Scientist: A tryptophan sits among leucines, alanines and arginines on a largely helical surface of our target, an HTH araC/xylS-type domain-containing protein from unclassified Acidobacteriota.

The target sequence is METLRRYIAQWPEGRTGWLAGARDPEVGKALALMHRQPAHPWTLAGLAKEAGISRSVLAERFRHFLDAPPMTYLTGWRLQLGARMLGTTSRSVAQVAAEVGYESEPAFKRAFGVPPAKFRRQSRSSTAPRRTAKTRTRRAPMRQHVSGR

The starting minibinder, 65 residues long, is SIEEAFKKAFKKVIKKGYPDPDKAETQLMSYLLEYLASGKFNVSEEEFERLMKKYKKAIEKYYQQ

Structure prediction before any mutation:
């Protein structure tokens, strides 16, 4: 739980060498694809093809700039997104898993490392109910047990 | 300049009207990655982190209103 939250809080701009990797034409393109389309069924081969280099060169550059293989980076990004969605939406764990690119809820649970429903409950216990921006034209009676800030 | 790229990315994100601030921040990063990969910008880590924090906060403020 604490390790995962620290990982989530500091990703991605807090990683050593991330900006240098982002400015590298090939690593930067691979990063852009992963961040734009996290749910796409990326493979090392697919990312390398889009970046215009071999799989081994892409993997070497990721290790050089980011100290991680490309697919490990993608996993971390997907988990960060999943954690955010669990804390800020009412989507089911299965929906969250699919939207961040896991083939199944069990696969997402294994990668997440803590029970997603428990994580959600702990995150939501500190979060005010979702509310729209204060509107001057609201007519319907609105019952909020805890107002959005 | 890199700050102009941030402003442009922020405007795109707000115009798209993403459903929540976390999604908006994710898409801000993806636009910025495309600009960085172009090789047109030279920015220090300190400047990038400062601008990233500034514009993430601007997104969050927009969604709170």
């Amino acid at each position: 739980m604490e390790t995962l939250r620290r990982y989530i809080a500091q990703w991605p701009e807090g990683r050593t060498g991330w900006l240098a990797g982002a400015r590298d034409p090939e690593v930067g393109k691979a990063l852009a694809l992963m961040h734009r389309q996290p749910a796409h069924p990326w493979t090392l081969a697919g990312l390398a093809k889009e970046a215009g280099i071999s799989r081994s060169v892409l993997a070497e550059r990721f290790r050089h700039f980011l100290d991680a293989p490309p697919m490990t980076y993608l996993t971390g990004w997907r988990l960060q997104l999943g954690a955010r969605m669990l804390g800020t939406t009412s989507r089911s764990v299965a929906q969250v898993a699919a939207e961040v690119g896991y083939e199944s809820e069990p696969a997402f649970k294994r990668a997440f490392g803590v029970p997603p429903a428990k994580f959600r409950r702990q995150s939501r216990s500190s979060t005010a109910p979702r509310r729209t921006a204060k509107t001057r034209t609201r007519r319907a009676p609105m019952r909020q047990h805890v107002s959005g800030r | 300049s890199i700050e102009e790229a941030f402003k442009k990315a922020f405007k795109k994100v707000i115009k798209k009207g993403y459903p929540d601030p976390d999604k908006a921040e994710t898409q801000l990063m993806s636009y910025l990655l495309e600009y960085l990969a172009s090789g047109k910008f030279n920015v220090s880590e300190e400047e990038f982190e400062r601008l990233m924090k500034k514009y993430k906060k601007a997104i969050e403020k927009y969604y709170q209103q």

How do they meet?

Colleague: The structures here are predictions, and every verdict on binding is computed from their interfaces rather than measured. That tryptophan, the target's Trp18, touches Met29 and Leu33 in the binder's second helix and Phe48 in its third. This design is our baseline until a candidate beats it.

Scientist: What happens with D20G, S30P, L36D and V43S?

Colleague: In helix 2, Ser30 rests against target His35 and Arg36, and Leu36 against target Leu19, Ala22 and Arg23. In the binder's loops, Asp20 grazes target Thr89 and Val43 meets target Leu19. Predicted binding is reduced, and no reliable pose emerges. Proline may disrupt the helix and aspartate puts charge on a greasy patch, but their effects cannot be separated.

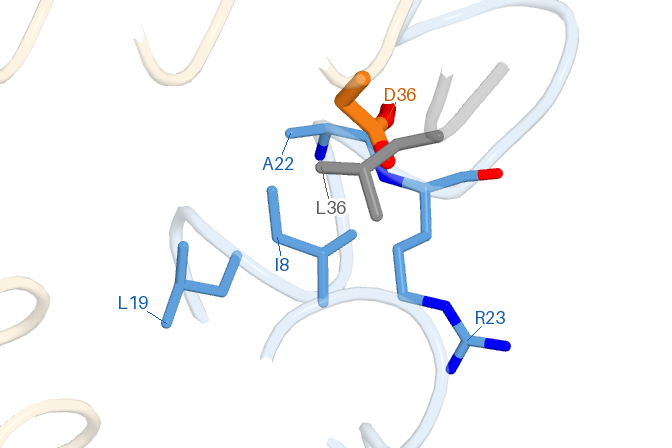
L36D beside target Ile8, Leu19, Ala22 and Arg23, with the old side chain gray, the new one orange and target residues blue. The close-ups each come from a single predicted structure, whose polar contacts are dashed; only those that persist from model to model count as bonds in the text.

Scientist: And D20K, L36A, A37Y and E45D?

Colleague: Besides Asp20 and Leu36, this changes helix 2's Ala37, which lies against target Gly28, and helix 3's Glu45, against target Leu19. The set is expected to hurt, and the binder's placement becomes uncertain. Alanine may leave a gap where leucine fits, while tyrosine may crowd the target's glycine.

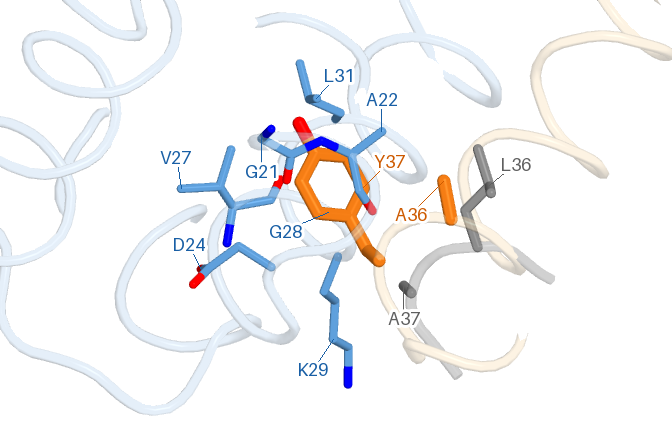
A37Y and L36A laid onto the baseline pose, near target Ala22, Val27, Gly28 and Leu31.

Scientist: What about E45D alone?

Colleague: Shortening the glutamate that touches target Leu19 leaves predicted binding about unchanged, so it is not kept. Aspartate only brushes that leucine. Binder Leu36 gains target Trp18, while some contacts with target His35, Arg36 and Arg84 disappear. The previous loss therefore probably involves the other substitutions.

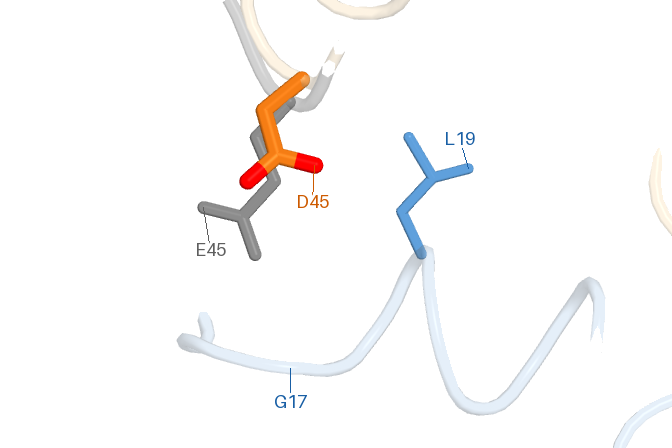
E45D with target Gly17 and Leu19.

Scientist: How do D20S, E34F, E45L and Q65M fare?

Colleague: Asp20 and Glu45 start by target Thr89 and Leu19 as before. Helix 2's Glu34 forms a salt bridge with target Arg36, and the binder's terminal Gln65 has no steady partner. The modelled interaction gets weaker, with no dependable pose. Losing the charge pair is a plausible cause, though it is not isolated.

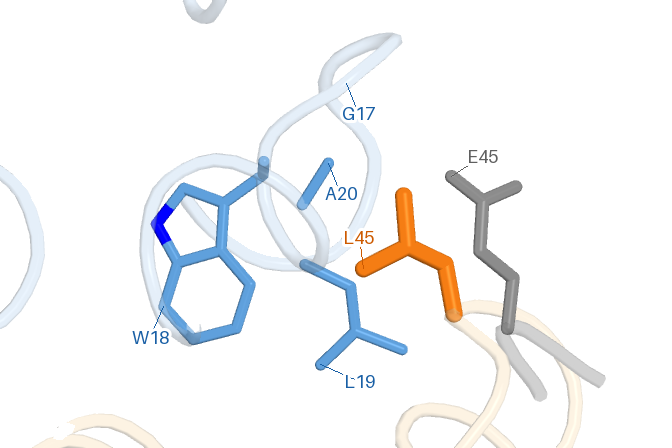
E45L laid onto the baseline pose, near target Gly17, Trp18, Leu19 and Ala20.

Scientist: What does M52Y do?

Colleague: Met52, in helix 3, just reaches target Glu13. Predicted binding is essentially unchanged, and the baseline stays. Tyrosine finds no lasting contact, and binder Lys56 loses its salt bridge to target Glu13, suggesting that this bridge contributes little.

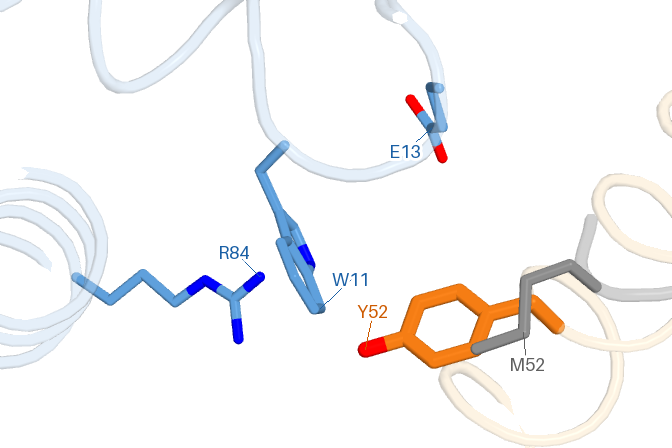
M52Y with target Trp11, Glu13 and Arg84.

Scientist: And E34G with M52Q?

Colleague: These replace the partner of target Arg36 and the methionine skimming target Glu13. The predicted effect is negative, and the pose is unresolved. Since position 52 tolerates tyrosine, suspicion falls on the glycine, which removes a charge pair and may loosen helix 2. The glutamine could still contribute.

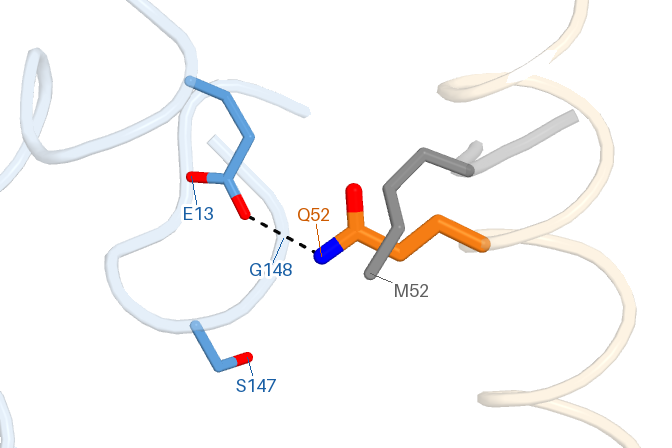
M52Q with target Glu13, Ser147 and Gly148.

Scientist: What about F48Q, E49Y, M52F and K56Q?

Colleague: All lie in helix 3. Phe48 covers target Trp18 and Leu19, while Glu49 and Met52 lightly touch target Glu13. Lys56 pairs with that glutamate but also sits near the positive target Arg84. Predicted binding is weaker, and the new contacts cannot be read reliably. Replacing an aromatic ring with a polar amide plausibly costs hydrophobic packing.

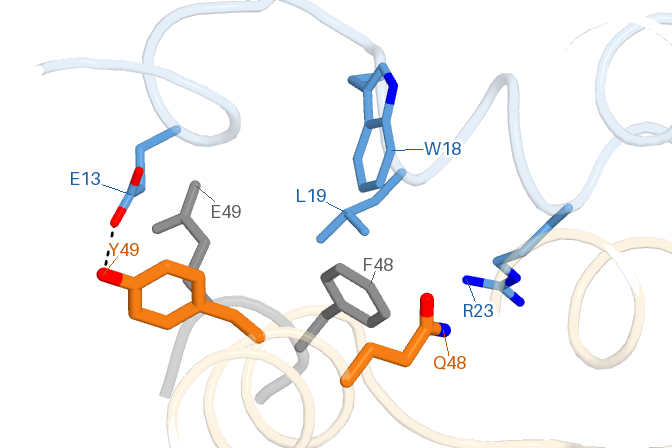
F48Q and E49Y with target Glu13, Trp18, Leu19 and Arg23.

Scientist: And K56N by itself?

Colleague: Removing the lysine near target Glu13 and Arg84 has a roughly neutral predicted effect, so it is not adopted. Asparagine has no consistent partner, and some packing on target Leu19 and Leu81 is lost elsewhere. Giving up both an attraction and a repulsion may balance out.

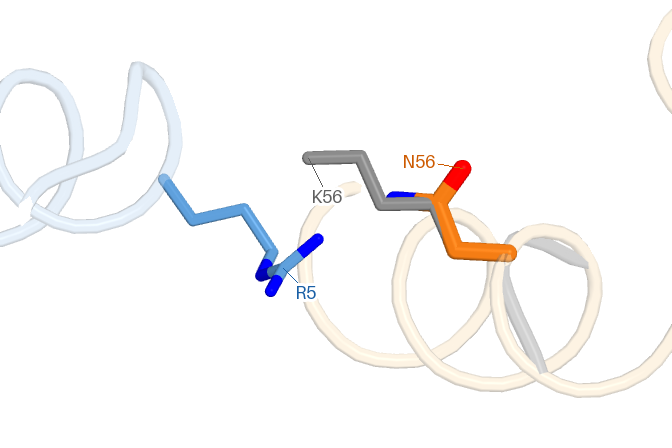
K56N near target Arg5, with the old binder laid onto the new pose.

Scientist: What comes of L36V?

Colleague: This is the helix 2 leucine against target Leu19, Ala22 and Arg23. Valine is expected to hurt, and the binder has no convincing placement. Hydrophobicity alone seems insufficient: valine is shorter and branches next to the backbone, so it may reach the patch poorly and suit the helix less.

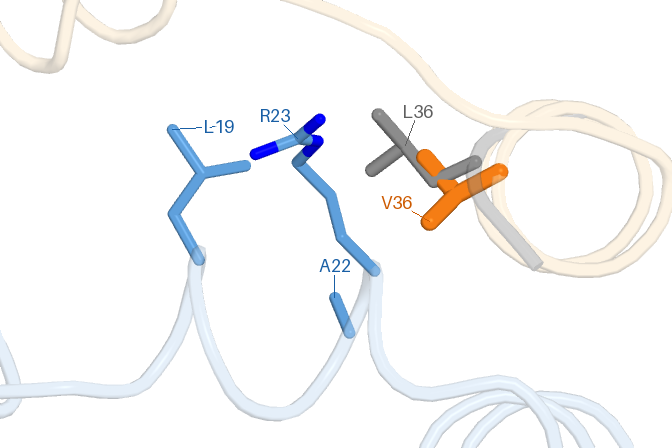
L36V laid onto the baseline pose, beside target Leu19, Ala22 and Arg23.

Scientist: Suppose the candidate has S30L, L33R, L36V and K56R?

Colleague: Binder Leu33 nestles among target Trp18, Leu31, Ala32 and His35, and the other three start with the contacts already described. Predicted binding is reduced, without a trustworthy pose. Burying arginine in that largely nonpolar site is probably costly, but L36V is unfavorable alone and could explain the result.

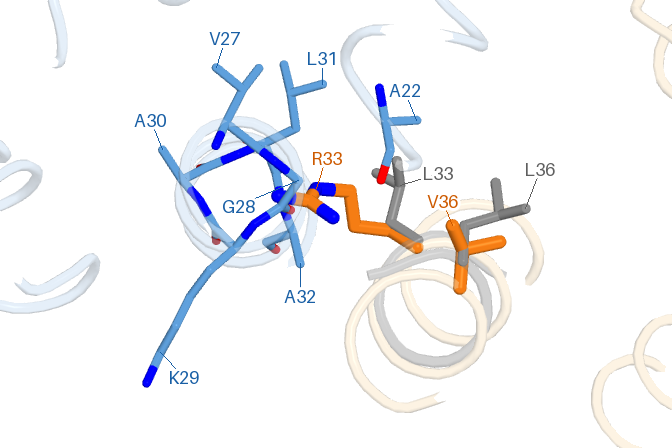
L33R and L36V laid onto the baseline pose, near target Ala22, Gly28, Leu31 and Ala32.

Scientist: And M29S, L33F, E49N and Q65Y?

Colleague: Binder Met29 and Leu33 share target Trp18 and His35, whereas binder Glu49 and Gln65 make little or no contact. The predicted effect is negative, leaving the arrangement uncertain. Serine may remove useful packing, and phenylalanine may be too bulky for the leucine's space.

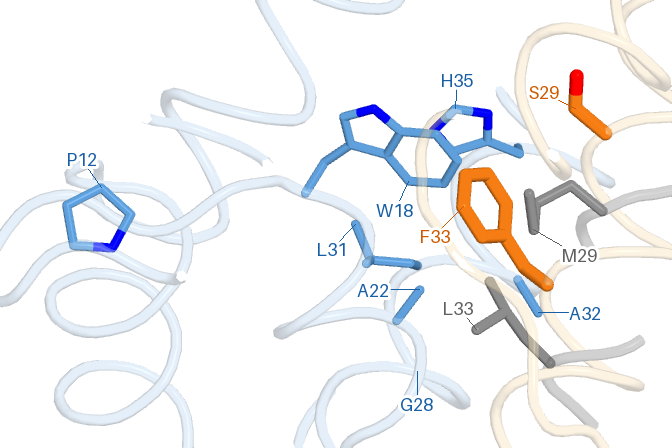
L33F and M29S with target Trp18, Leu31, Ala32 and His35.

Scientist: What does A37R do?

Colleague: Binder Ala37 sits directly against target Gly28. With arginine, the modelled interaction gets weaker and no clear pose remains. Glycine lets a neighboring helix approach closely, so a large side chain probably lacks room. That also fits the candidate containing A37Y.

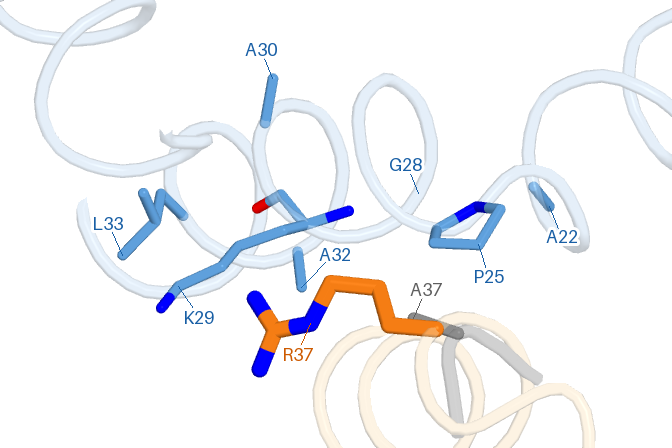
A37R laid onto the baseline pose, near target Pro25, Gly28, Lys29 and Ala32.

Scientist: How about M29Y, F41Y, E49R and K56Y?

Colleague: Binder Met29 touches target Trp18 and His35, and the loop residue Phe41 hydrogen-bonds through its backbone to target Arg23. Binder Glu49 and Lys56 face target Glu13. Predicted binding is weaker, so the starting design remains the baseline. Tyrosine might crowd the target's tryptophan, but there are no reliable contacts to explain the loss.

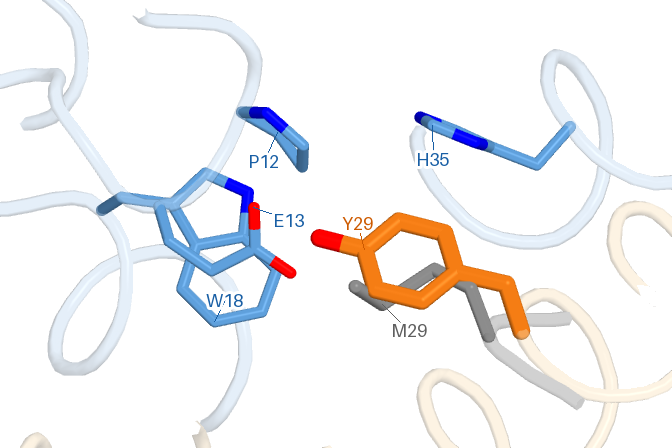
M29Y with target Pro12, Glu13, Trp18 and His35.

Scientist: What happens with D22V and L33I?

Colleague: Both are in helix 2, with Asp22 against target Arg84 and Leu33 among target Trp18, Leu31, Ala32 and His35. Predicted binding is greatly improved, and this becomes the baseline.

Val22 keeps target Arg84 and adds Met85, while Ile33 keeps the leucine's partners and adds target Gly28. Binder Ser30 gains a hydrogen bond to the backbone of target Ala32, though binder Thr26 loses target Leu81. Valine probably suits the methionine's nonpolar surface, and isoleucine may fit its hollow more closely. Neither appears alone, so the credit cannot be divided.

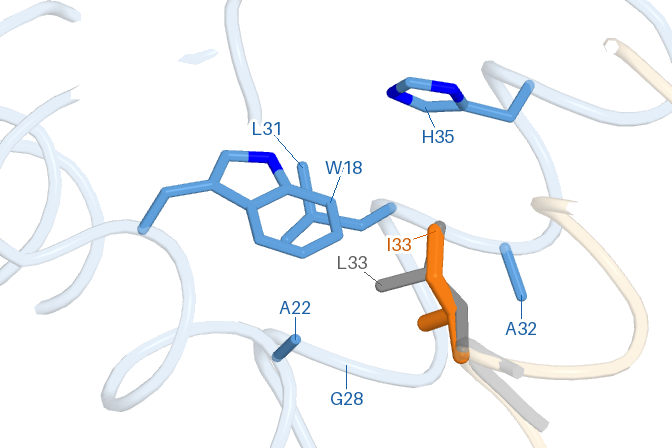
L33I with target Trp18, Gly28, Leu31, Ala32 and His35.

Scientist: And S30G on that baseline?

Colleague: Binder Ser30 has that hydrogen bond to target Ala32 and leans on target His35 and Arg36. The substitution is expected to help, and it is carried forward. Glycine only skims target Ala32 and Arg36, but binder Tyr31 gains a hydrogen bond to that arginine. Although glycine usually destabilizes helices, removing the side chain may let these surfaces settle together more comfortably.

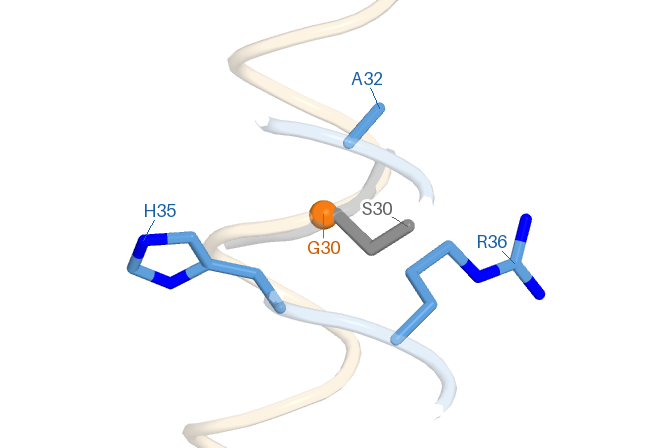
S30G with target Ala32, His35 and Arg36.

Scientist: What about P19S, D20N, K23L and K56E?

Colleague: In the binder's loop, Pro19 has no regular partner and Asp20 now pairs with target Arg91. Helix 2's Lys23 bridges to target Glu99 but lies near the like-charged Arg91. Helix 3's Lys56 pairs with target Glu13. The modelled interaction gets stronger, and all four join the baseline.

The pose shifts. Ser19 brushes target Arg91, Asn20 rests against it, and Leu23 meets target Met85 and Glu99. Glu56 contacts target Met1 and Glu2 and forms a salt bridge with target Arg5. Binder Pro21 and Glu25 also reach target Met1, and binder Val22 adds target Leu81. In exchange, binder Glu25, Gln27 and Met29 lose interactions with target Arg84, Arg36 and Trp18, respectively. Leucine may relieve repulsion and extend the nonpolar patch while glutamate supports the new pose, but neither effect is isolated.

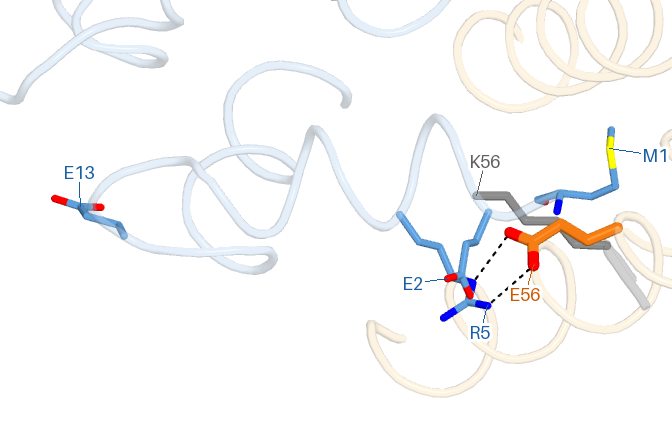
K56E with target Met1, Glu2, Arg5 and Glu13.

Scientist: And V22M with E56Y?

Colleague: Binder Val22 lies against target Leu81, Arg84 and Met85, and binder Glu56 against target Met1, Glu2 and Arg5. Predicted binding is reduced, so neither is kept. Methionine loses target Leu81, and tyrosine gives up the salt bridge, merely grazing target Leu4. Other contacts with target Met1 and Arg91 disappear, although binder Glu25 regains target Arg84 and binder Met29 regains target Trp18 and His35. Those gains apparently fail to offset the lost hold on the target's N-terminus or a poorer fit at position 22.

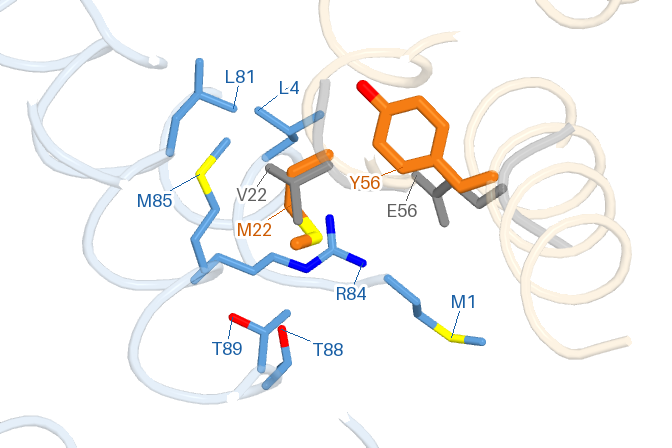
V22M and E56Y with target Met1, Leu4, Leu81, Arg84 and Met85.

Scientist: Which design comes out best overall?

Colleague: The one carrying P19S, D20N, D22V, K23L, S30G, L33I and K56E. Its predicted binding is far stronger than the starting design's, and its interface is modelled with confidence.

Its sequence is SIEEAFKKAFKKVIKKGYSNPVLAETQLMGYLIEYLASGKFNVSEEEFERLMKKYEKAIEKYYQQ

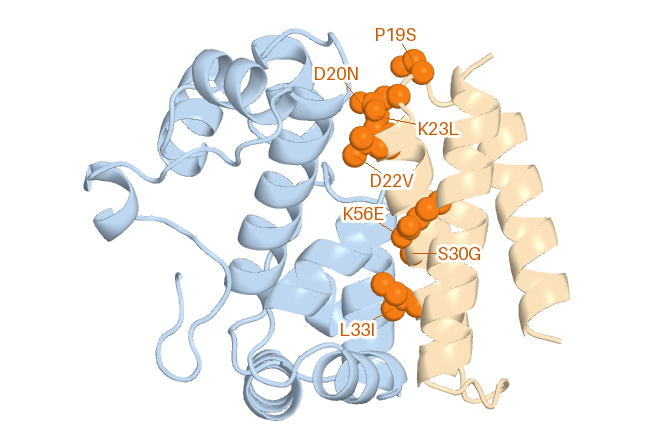
The whole final complex, with the target pale blue, the binder pale orange and side chains that differ from the start as orange spheres.

Scientist: So what does this target want from a binder?

Colleague: The predictions favor a closely fitting helix 2. Isoleucine at 33 fills the site by target Trp18, leucine at 36 reaches target Ala22, and glycine at 30 and alanine at 37 appear to allow a close approach. Valine at 22 and leucine at 23 cover target Met85, with binder Thr26 against target Trp77 and Leu81. Binder Tyr31 and Glu34 supply polar partners for target Arg36.

On helix 3, they favor an aromatic Phe48 over target Trp18 and Leu19, with glutamates at 45, 49 and 56 facing target Arg15 and Arg5. Many of these preferences rest on grouped substitutions or final contacts alone.

The clearest things to avoid are valine at 36 and arginine at 37, each predicted to hurt by itself. More tentatively, the predictions disfavor proline at 30, charge or extra bulk at 33, a polar residue at 48, and losing the acid at 34 or, in the final pose, at 56.